# Fitting a minibinder to a cyanobacterial glutathione S-transferase

The site on this glutathione S-transferase from Cyanophyceae posed a problem of mixed chemistry. Its helices presented phenylalanines, leucines and isoleucines close to several arginines, so a partner had to cover greasy surface while accommodating positive charge. The starting design was an 85-residue minibinder with three helices. All structures and changes in binding described here were computed, and none was measured.

Target sequence: MNQLATNRLITIAVSHYCEKVRWALEWLKIPYVEECHVPIFHRLTTRRYGGKSVPILITPTGVFKDSTDILHHLDATSQAPQHLYPIDPNQRQEVEQLEELFDSKLGVHIRLWGYQYRGLDNREAMREMWCEDAPRFEKIGFEFAFPLMSRIVQRVYKVSAANAASSLQEIKQIFALVAERLTDDKHGYLVGDSFSAADLTFAALAAPILRPKNHRATKFLRREIAPQMAEVVLELRQTKAGKYALRQYREHR

Starting binder sequence: MEKKFKKFPKLLEKLVDKAVKIVNSDDGDDDEDFDEFDELLVDVLDYFVFAVDSASKKNRKKVTFKLFSFFKVYLEKLLKKLKKN

A model of the two together, with the target as the first chain:
Amino acid sequence: MNQLATNRLITIAVSHYCEKVRWALEWLKIPYVEECHVPIFHRLTTRRYGGKSVPILITPTGVFKDSTDILHHLDATSQAPQHLYPIDPNQRQEVEQLEELFDSKLGVHIRLWGYQYRGLDNREAMREMWCEDAPRFEKIGFEFAFPLMSRIVQRVYKVSAANAASSLQEIKQIFALVAERLTDDKHGYLVGDSFSAADLTFAALAAPILRPKNHRATKFLRREIAPQMAEVVLELRQTKAGKYALRQYREHR
Amino acid sequence: MEKKFKKFPKLLEKLVDKAVKIVNSDDGDDDEDFDEFDELLVDVLDYFVFAVDSASKKNRKKVTFKLFSFFKVYLEKLLKKLKKN
């Protein structure tokens, strides 16, 4: 009767921070059920669990409300033979430092850049991004509230052409840092000789600008991207860091 | 339903006023405004869910559309008034 309780992952389908957690769950072979929400309307659910943002992981033993905290919990409690965080303390510290850099910088800049070029004022584009697998109540709410939602999101994330250009430069600097750490982009990892949370986090958070073929979002983001966005995607896919991230998707996702 | 909606117009007005302030202000300066908006948002959404859940199953879609239609009209009126001065 109560032998197994289901892990529940609260998300926004398009969120690259949620993709980070999806990847970790699936890589560690941990079963879960995903519950998707529309941005802003997601607050109705997240407040029940004491959070303001997604992802949130609800488990039989607790509620975890940050992608990095979730990954640590999964790794510590997993029975899988592989680990996201190395046992060696120095390597673990390197992984955690890189993960924090990517969470605080890469993920933020990718989101800003992505919103600018997909167009916050484009209802059809935002419906595609925001409403995937979400409850009917929230999809109805989106249709009525979209103009306000668009403006609020623009202000919250400071989306502008100038900021998007600055964010792209920050993204390229992080790609260069990653390239310098990789001695062999065909076989290497960011820390040590195996896949870790550092590799997972970089690849997942960069995915919107790299567009890996096996990414979940390819199943619902069907609108053609603007030529300017496509040009950046093609450029970054050809970099050492881009090829490395695409390899992580091919080999570990 | 009548009793529960007496407070809703004022709550909705507060939410919309805060949203308009956020939209019309310079970016990045008002974390208090975003926090207050979030609190008001949750309160408004709670009223929406309560109203929808209180309706019969056959009326839930209709009630949902009416609530969001009222919100949209109210927001548009407020934005027009604030833009004029």

Each trial made one or two substitutions in the template, meaning the best design up to that point, and was judged against it.

## 1. G28E and L41E

G28, in the binder's first loop, had no steady target contact, while L41 in helix 2 packed against target I40 and R43. Carrying G28E and L41E, the predicted complex appeared far less stable than the template, which remained the starting design.

The model could no longer place the binder reliably. A carboxylate beside I40 was probably costly to bury, even with an arginine nearby, but losing the flexible glycine may also have mattered.

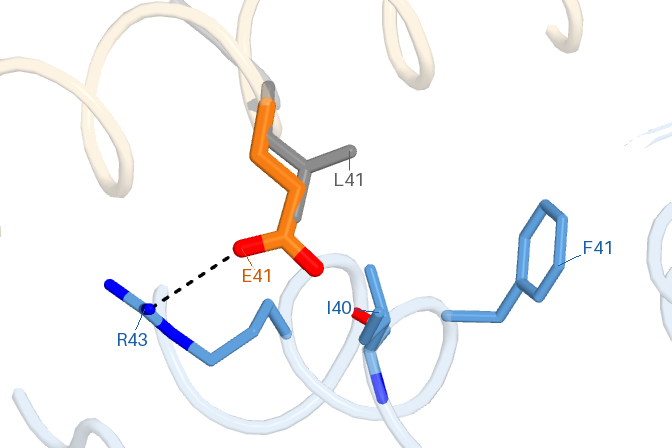
Binder substitution L41E beside target I40, F41 and R43, with the old side chain in gray, the new one in orange and target residues in blue. These views use one predicted model apiece and draw its polar contacts as dashes; the text follows the consensus of the predictions, so the two can differ.

## 2. V23L

V23, in helix 1, lay against target R151 and made a backbone hydrogen bond to R155. The binder with V23L was predicted to bind more avidly and became the template.

Leucine packed against target R151, I152 and R155, although the hydrogen bond was no longer seen and binder A19 left target L148. The longer side chain probably gave better cover to I152 and the arginine stems, whose methylene groups offer useful hydrophobic surface.

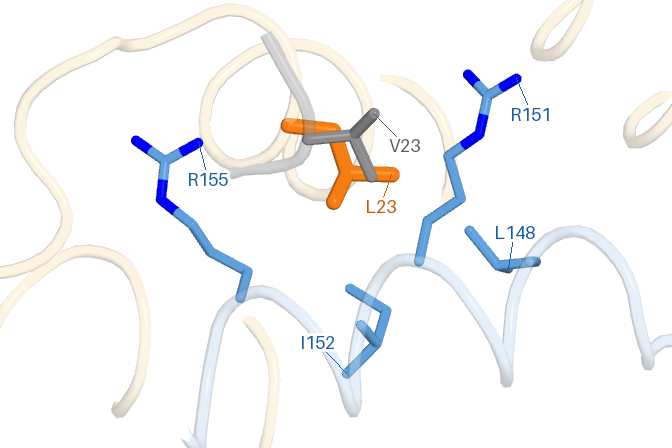
Binder substitution V23L with target L148, R151, I152 and R155.

## 3. Y74H

Y74, in helix 3, made no persistent contact with the target. When Y74H was put into the binder, predicted affinity held about level, and the template was kept.

Histidine also stayed clear of the target, which probably explains the tolerance. Elsewhere, binder D26 gained a backbone hydrogen bond to target R155 and binder D46 a salt bridge to target R47, without evident benefit.

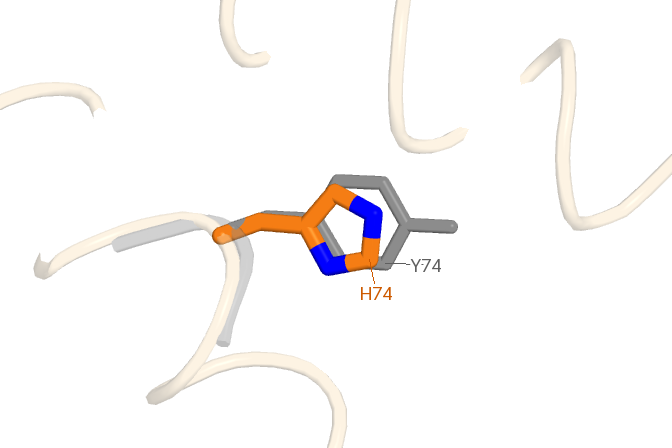
Binder substitution Y74H, with no target residue close enough to be drawn.

## 4. V42T and L79F

V42 in helix 2 rested on target R43 and R47, and L79 in helix 3 touched target P147. With V42T and L79F, the modelled interaction was reinforced, and both entered the template.

Threonine kept valine's contacts, while phenylalanine reached target R151 as well as P147. Binder F37 picked up target L148, and binder E39 and D46 formed salt bridges with target R43 and R47, respectively. A hydroxyl plausibly suited the charged surroundings, and a ring could cover more of the proline and arginine, but this trial could not apportion the credit.

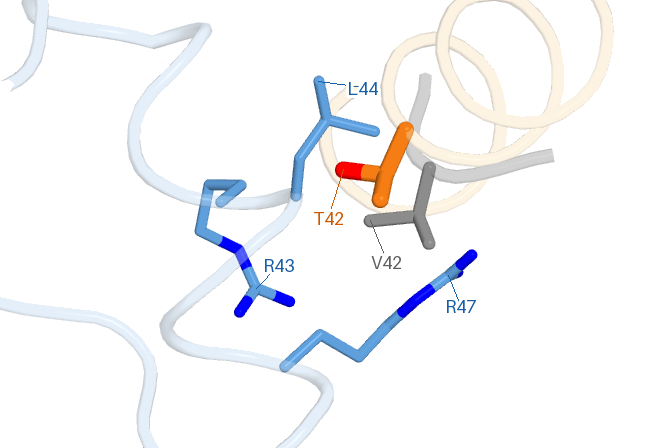
Binder substitution V42T with target R43, L44 and R47.

## 5. L45Q and K72D

L45 in helix 2 packed against target F41 and L44, and K72 in helix 3 lay along target F144. In the calculation, L45Q with K72D appeared to compromise binding severely, and the pair was discarded.

No dependable binding arrangement emerged. Either substitution could have been responsible: glutamine brought an amide to a greasy patch, and aspartate replaced lysine's long hydrocarbon stem with a short, charged group beside an aromatic ring.

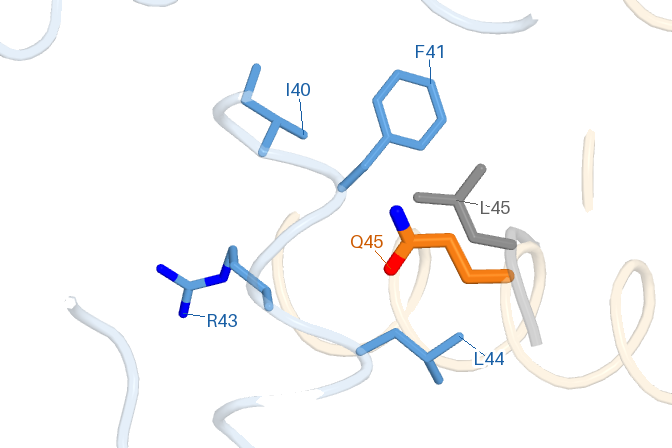
Binder substitution L45Q with target I40, F41, R43 and L44.

## 6. F34I and D43Q

In helix 2 of the binder, F34 covered target R155 and V156, and D43 formed a salt bridge with target R47. Carrying F34I and D43Q, the computed complex appeared less stable, so the template stood.

Isoleucine held only V156, and glutamine had no steady partner. Binder E39 lost its salt bridges to target R43 and R47, and binder F37 left target L148, although binder D30 gained a bridge to R155. Reduced packing and poorer charge pairing could both have contributed.

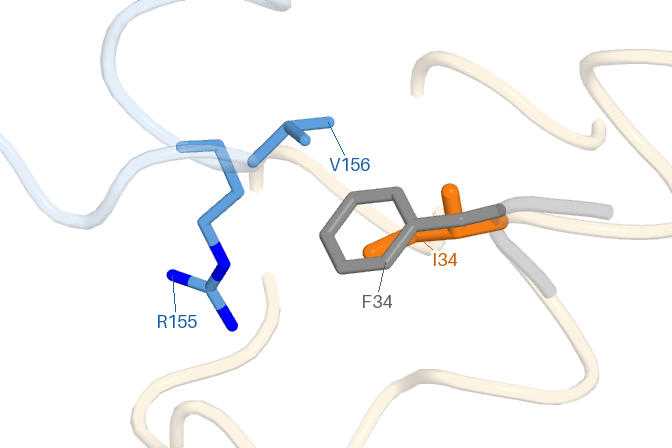
Binder substitution F34I with target R155 and V156.

## 7. E2K and F79L

E2, at the start of helix 1, had no regular target contact, whereas F79 packed against target P147 and R151. The binder with E2K and F79L was expected to bind less avidly than the template and was set aside.

Neither new residue engaged the target steadily, and binder F37 lost target L148. This supported the idea that the ring had helped in trial 4, though the accompanying charge reversal might also have been unfavorable toward an arginine-rich site.

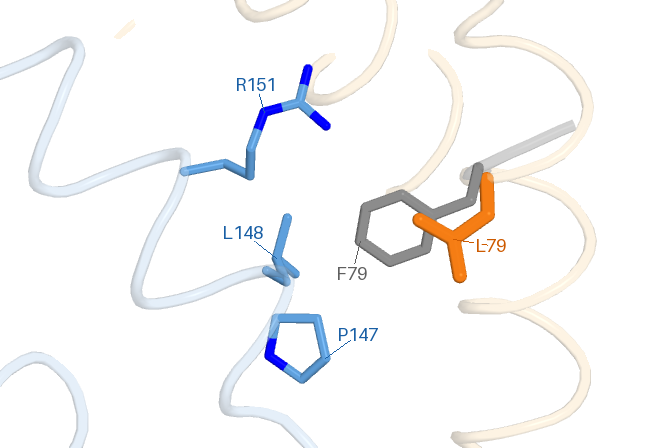
Binder substitution F79L with target P147, L148 and R151.

## 8. G28Y and L78W

Binder G28 now grazed target R155, and L78 in helix 3 sat against target L148. When G28Y and L78W were introduced, predicted affinity fell sharply, and neither was retained.

Tyrosine only brushed target R155 and K158, while tryptophan spread over P147, L148 and R151. However, binder I22 lost its backbone hydrogen bond to R155, binder F34 lost its packing there, and binder F37 left L148. The bulky indole may have displaced neighboring contacts, or the loop may have needed its glycine.

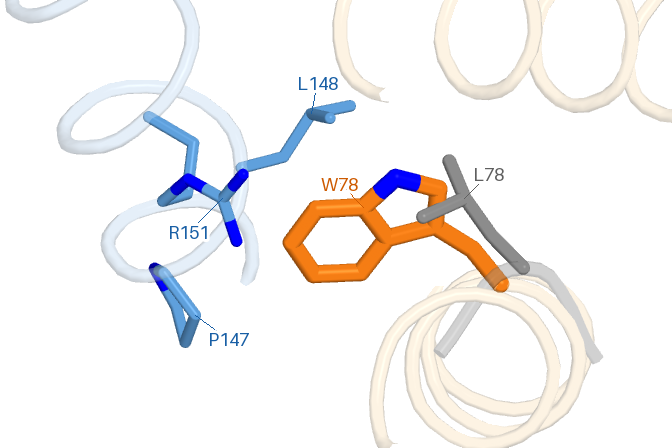
Binder substitution L78W with target P147, L148 and R151.

## 9. S25N

S25, in the loop after helix 1, made a backbone hydrogen bond to target R155. With S25N, the modelled interaction was essentially undisturbed, and the template kept its serine.

Asparagine made the same bond. Because the contact ran through the main chain, exchanging one small polar side chain for another probably mattered little.

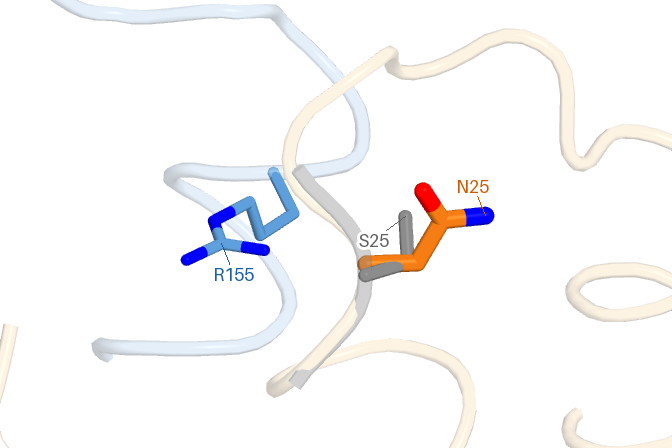
Binder substitution S25N with target R155.

## 10. F65I

F65, in helix 3, packed against target I140 and F144. By the model's estimate, F65I appeared neutral, leaving the template unchanged.

Isoleucine made only glancing contact with those residues. That so much packing could go at no apparent cost suggested a peripheral position, where a smaller hydrophobic residue sufficed.

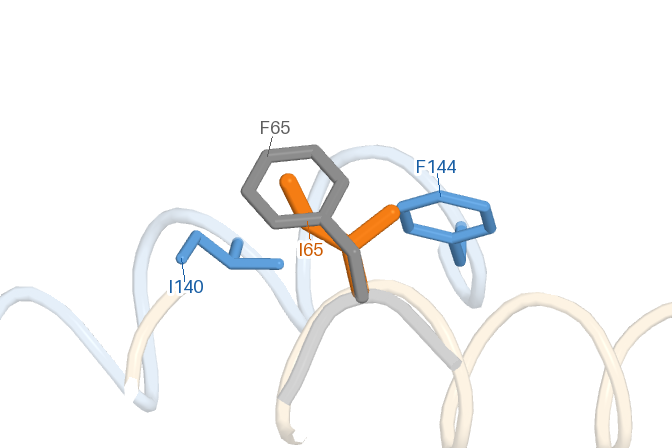
Binder substitution F65I with target I140 and F144.

## 11. F34M

Binder F34 lay across target R155 and V156 in the template. Carrying F34M, the predicted complex appeared less stable, and phenylalanine stayed.

Methionine retained V156 but lost R155, just as isoleucine had in trial 6. Since this substitution came alone, the cost could be assigned to position 34. A broad, rigid ring probably fitted this surface better than either aliphatic chain.

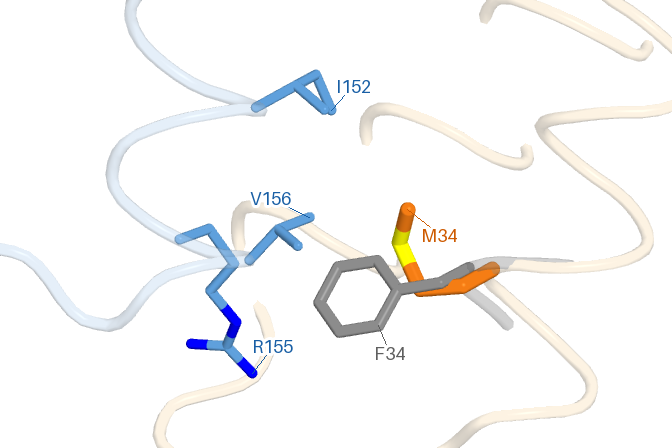
Binder substitution F34M with target I152, R155 and V156.

## 12. L45D and F79Q

Binder L45 contacted target F41 and L44, and binder F79 contacted target P147 and R151. The binder with L45D and F79Q was predicted to bind far less avidly, and the template was retained.

The model found no convincing placement on the target. Both substitutions made hydrophobic contact residues polar, and aspartate would be particularly expensive to strip of water. Together with trial 5, this pointed toward a need for a nonpolar residue at 45, although that position was never changed alone.

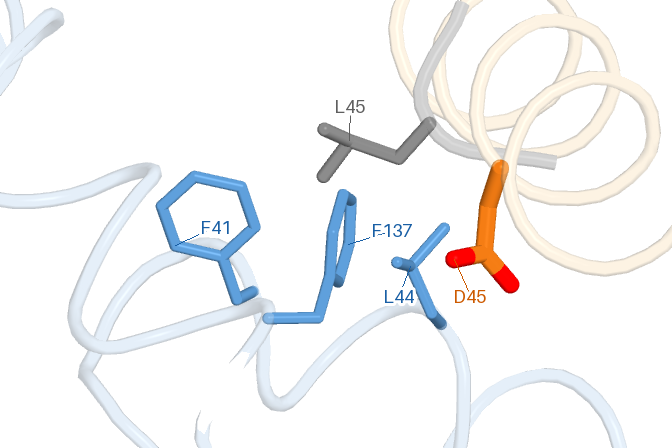
Binder substitution L45D with target F41, L44 and F137.

## 13. T64A and F68Q

In helix 3, T64 packed against target F137 and I140, while F68 nestled among target F41, F137, G141 and F144. When T64A and F68Q were put in, computed affinity fell, and the pair was dropped.

Alanine made no steady contact, and glutamine merely skimmed F144. Binder F65 lost target I140 and F144 and binder V49 lost target L44, though binder F71 moved onto F144. The likely cause was poorer filling of this aromatic patch, where G141, having no side chain, left room for a ring. The two substitutions' shares were unresolved.

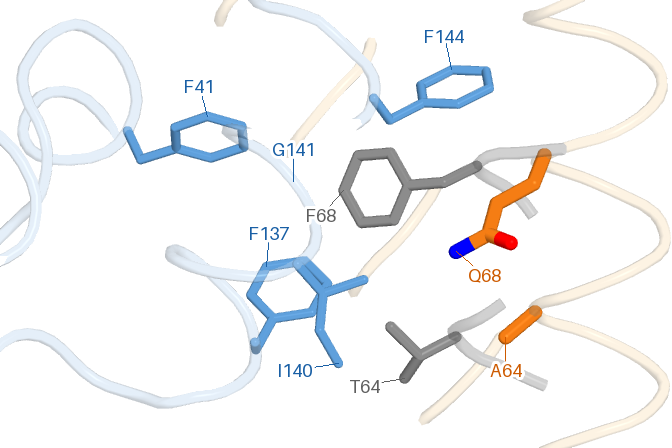
Binder substitutions F68Q and T64A with target F41, F137, I140, G141 and F144.

## 14. I22V and K61L

I22 in helix 1 made a backbone hydrogen bond to target R155, and K61 in helix 3 lightly touched target R136. With I22V and K61L, the predicted interaction was reinforced, and this design became the template.

Valine preserved the bond, and leucine brushed target R136 and I140. Binder L23 gained a backbone hydrogen bond to R151 and packing on R155, while binder F34 shifted from R155 to I152. The bond from binder S25 to R155 and the contact of binder F37 with L148 disappeared. Removing a positive charge near R136 may have helped, as may a resettling of helix 1 around the smaller valine, but neither was tested separately.

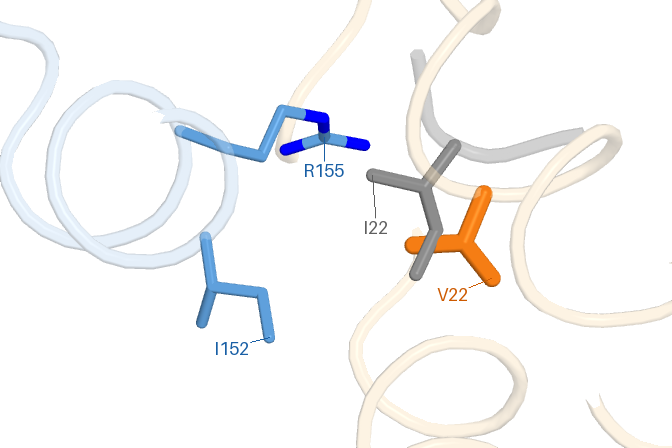
Binder substitution I22V with target I152 and R155.

## 15. N24L and F79Y

N24 in helix 1 grazed target R151, and binder F79 now packed on target P147 and L148. In the model, N24L with F79Y appeared to compromise binding, so neither was adopted.

Leucine remained marginal to R151. Tyrosine kept the ring's contacts and added a hydrogen bond to the backbone of L148, so the contacts did not explain the decline. Desolvating the hydroxyl or exposing the leucine might have carried a cost.

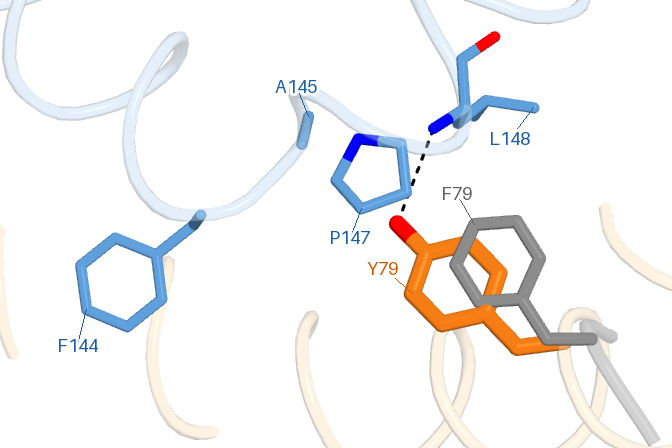
Binder substitution F79Y with target F144, A145, P147 and L148.

## 16. S25K and T64E

Binder S25 now made only slight contact with target R155, while binder T64 packed against target F137 and I140. Carrying S25K and T64E, the modelled complex appeared much less stable, and the template stood.

Lysine made a backbone hydrogen bond to R155, and glutamate traded threonine's packing for a salt bridge with target R136. Binder F68 gained target I140, but binder F34, E39 and T42 lost their contacts with target I152, R43 and L44, respectively. The new polar bonds apparently could not repay the lost packing, and the lysine's charge may also have been unwelcome near R155.

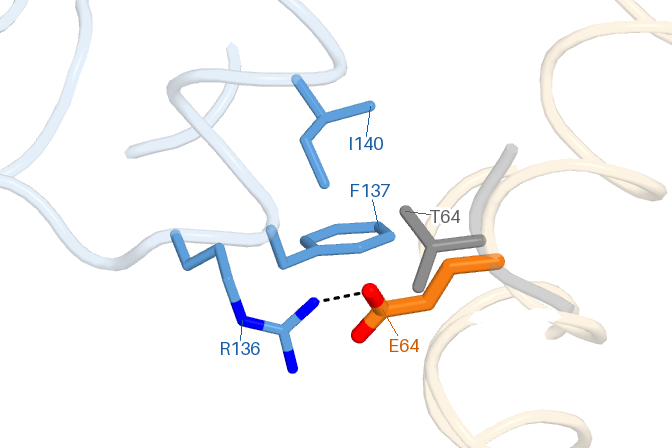
Binder substitution T64E with target R136, F137 and I140.

## 17. F68Y

Binder F68 sat among target F41, F137, G141 and F144. The binder with F68Y was expected to bind about as avidly as the template, which was kept.

Tyrosine preserved those contacts, reached target I140 and made a hydrogen bond to the backbone of F137, while binder T64 lost its packing on F137. Either ring seemed to fill the space, with the new bond perhaps just offsetting burial of the hydroxyl.

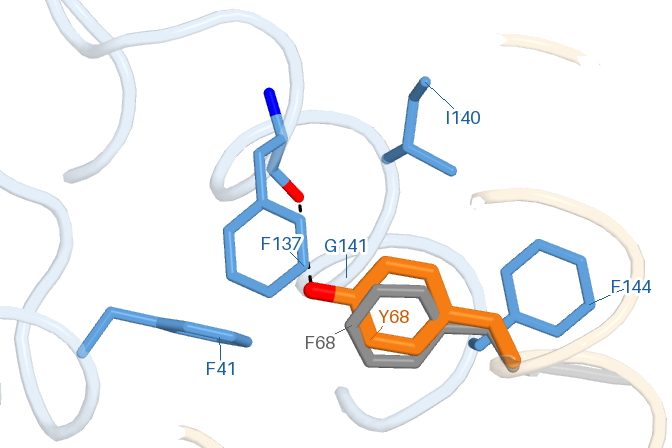
Binder substitution F68Y with target F41, F137, I140, G141 and F144.

## The resulting design

The best design came from trial 14 and carried I22V, V23L, V42T, K61L and L79F. It was predicted to bind far better than the starting design, with a confidently modelled interface.

Final binder sequence: MEKKFKKFPKLLEKLVDKAVKVLNSDDGDDDEDFDEFDELLTDVLDYFVFAVDSASKKNRLKVTFKLFSFFKVYLEKLFKKLKKN

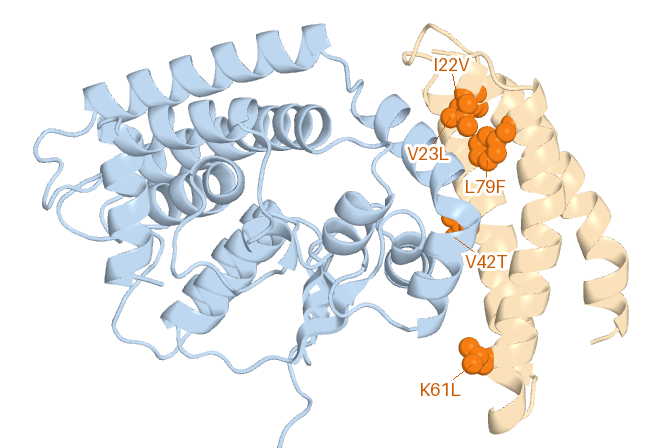
The whole final complex, with the target in pale blue, the binder in pale orange and side chains that differ from the start as orange spheres.

## What this target wants from a binder

The predictions favored hydrophobic cover of target F41, L44, F137, I140 and F144. Binder L45 and F68 lay at the center of this patch, supported by F48, V49 and T64, with L41 on neighboring target I40. Position 68 accepted phenylalanine or tyrosine, and position 65 tolerated isoleucine.

Along target P147 to V156, they favored leucine at binder position 23 and phenylalanine at 34, both supported by single substitutions, and probably phenylalanine at 79. Binder L75 and L78 covered target L148, and the backbone at 22 and 23 bonded to target R155 and R151. Around the edge, binder D35 paired with target K52, and binder D38, E39 and D43 with target R43 and R47, beside the small T42.

The predictions argued against polar or charged replacements at binder positions 41, 45 and 72, glutamine at 68, alanine or glutamate at 64, tryptophan at 78 and loss of glycine 28, although all that evidence came from paired substitutions. Overall, they favored well-fitted nonpolar packing bordered by acidic residues, and an extra hydrogen bond or salt bridge did not by itself signal an improvement.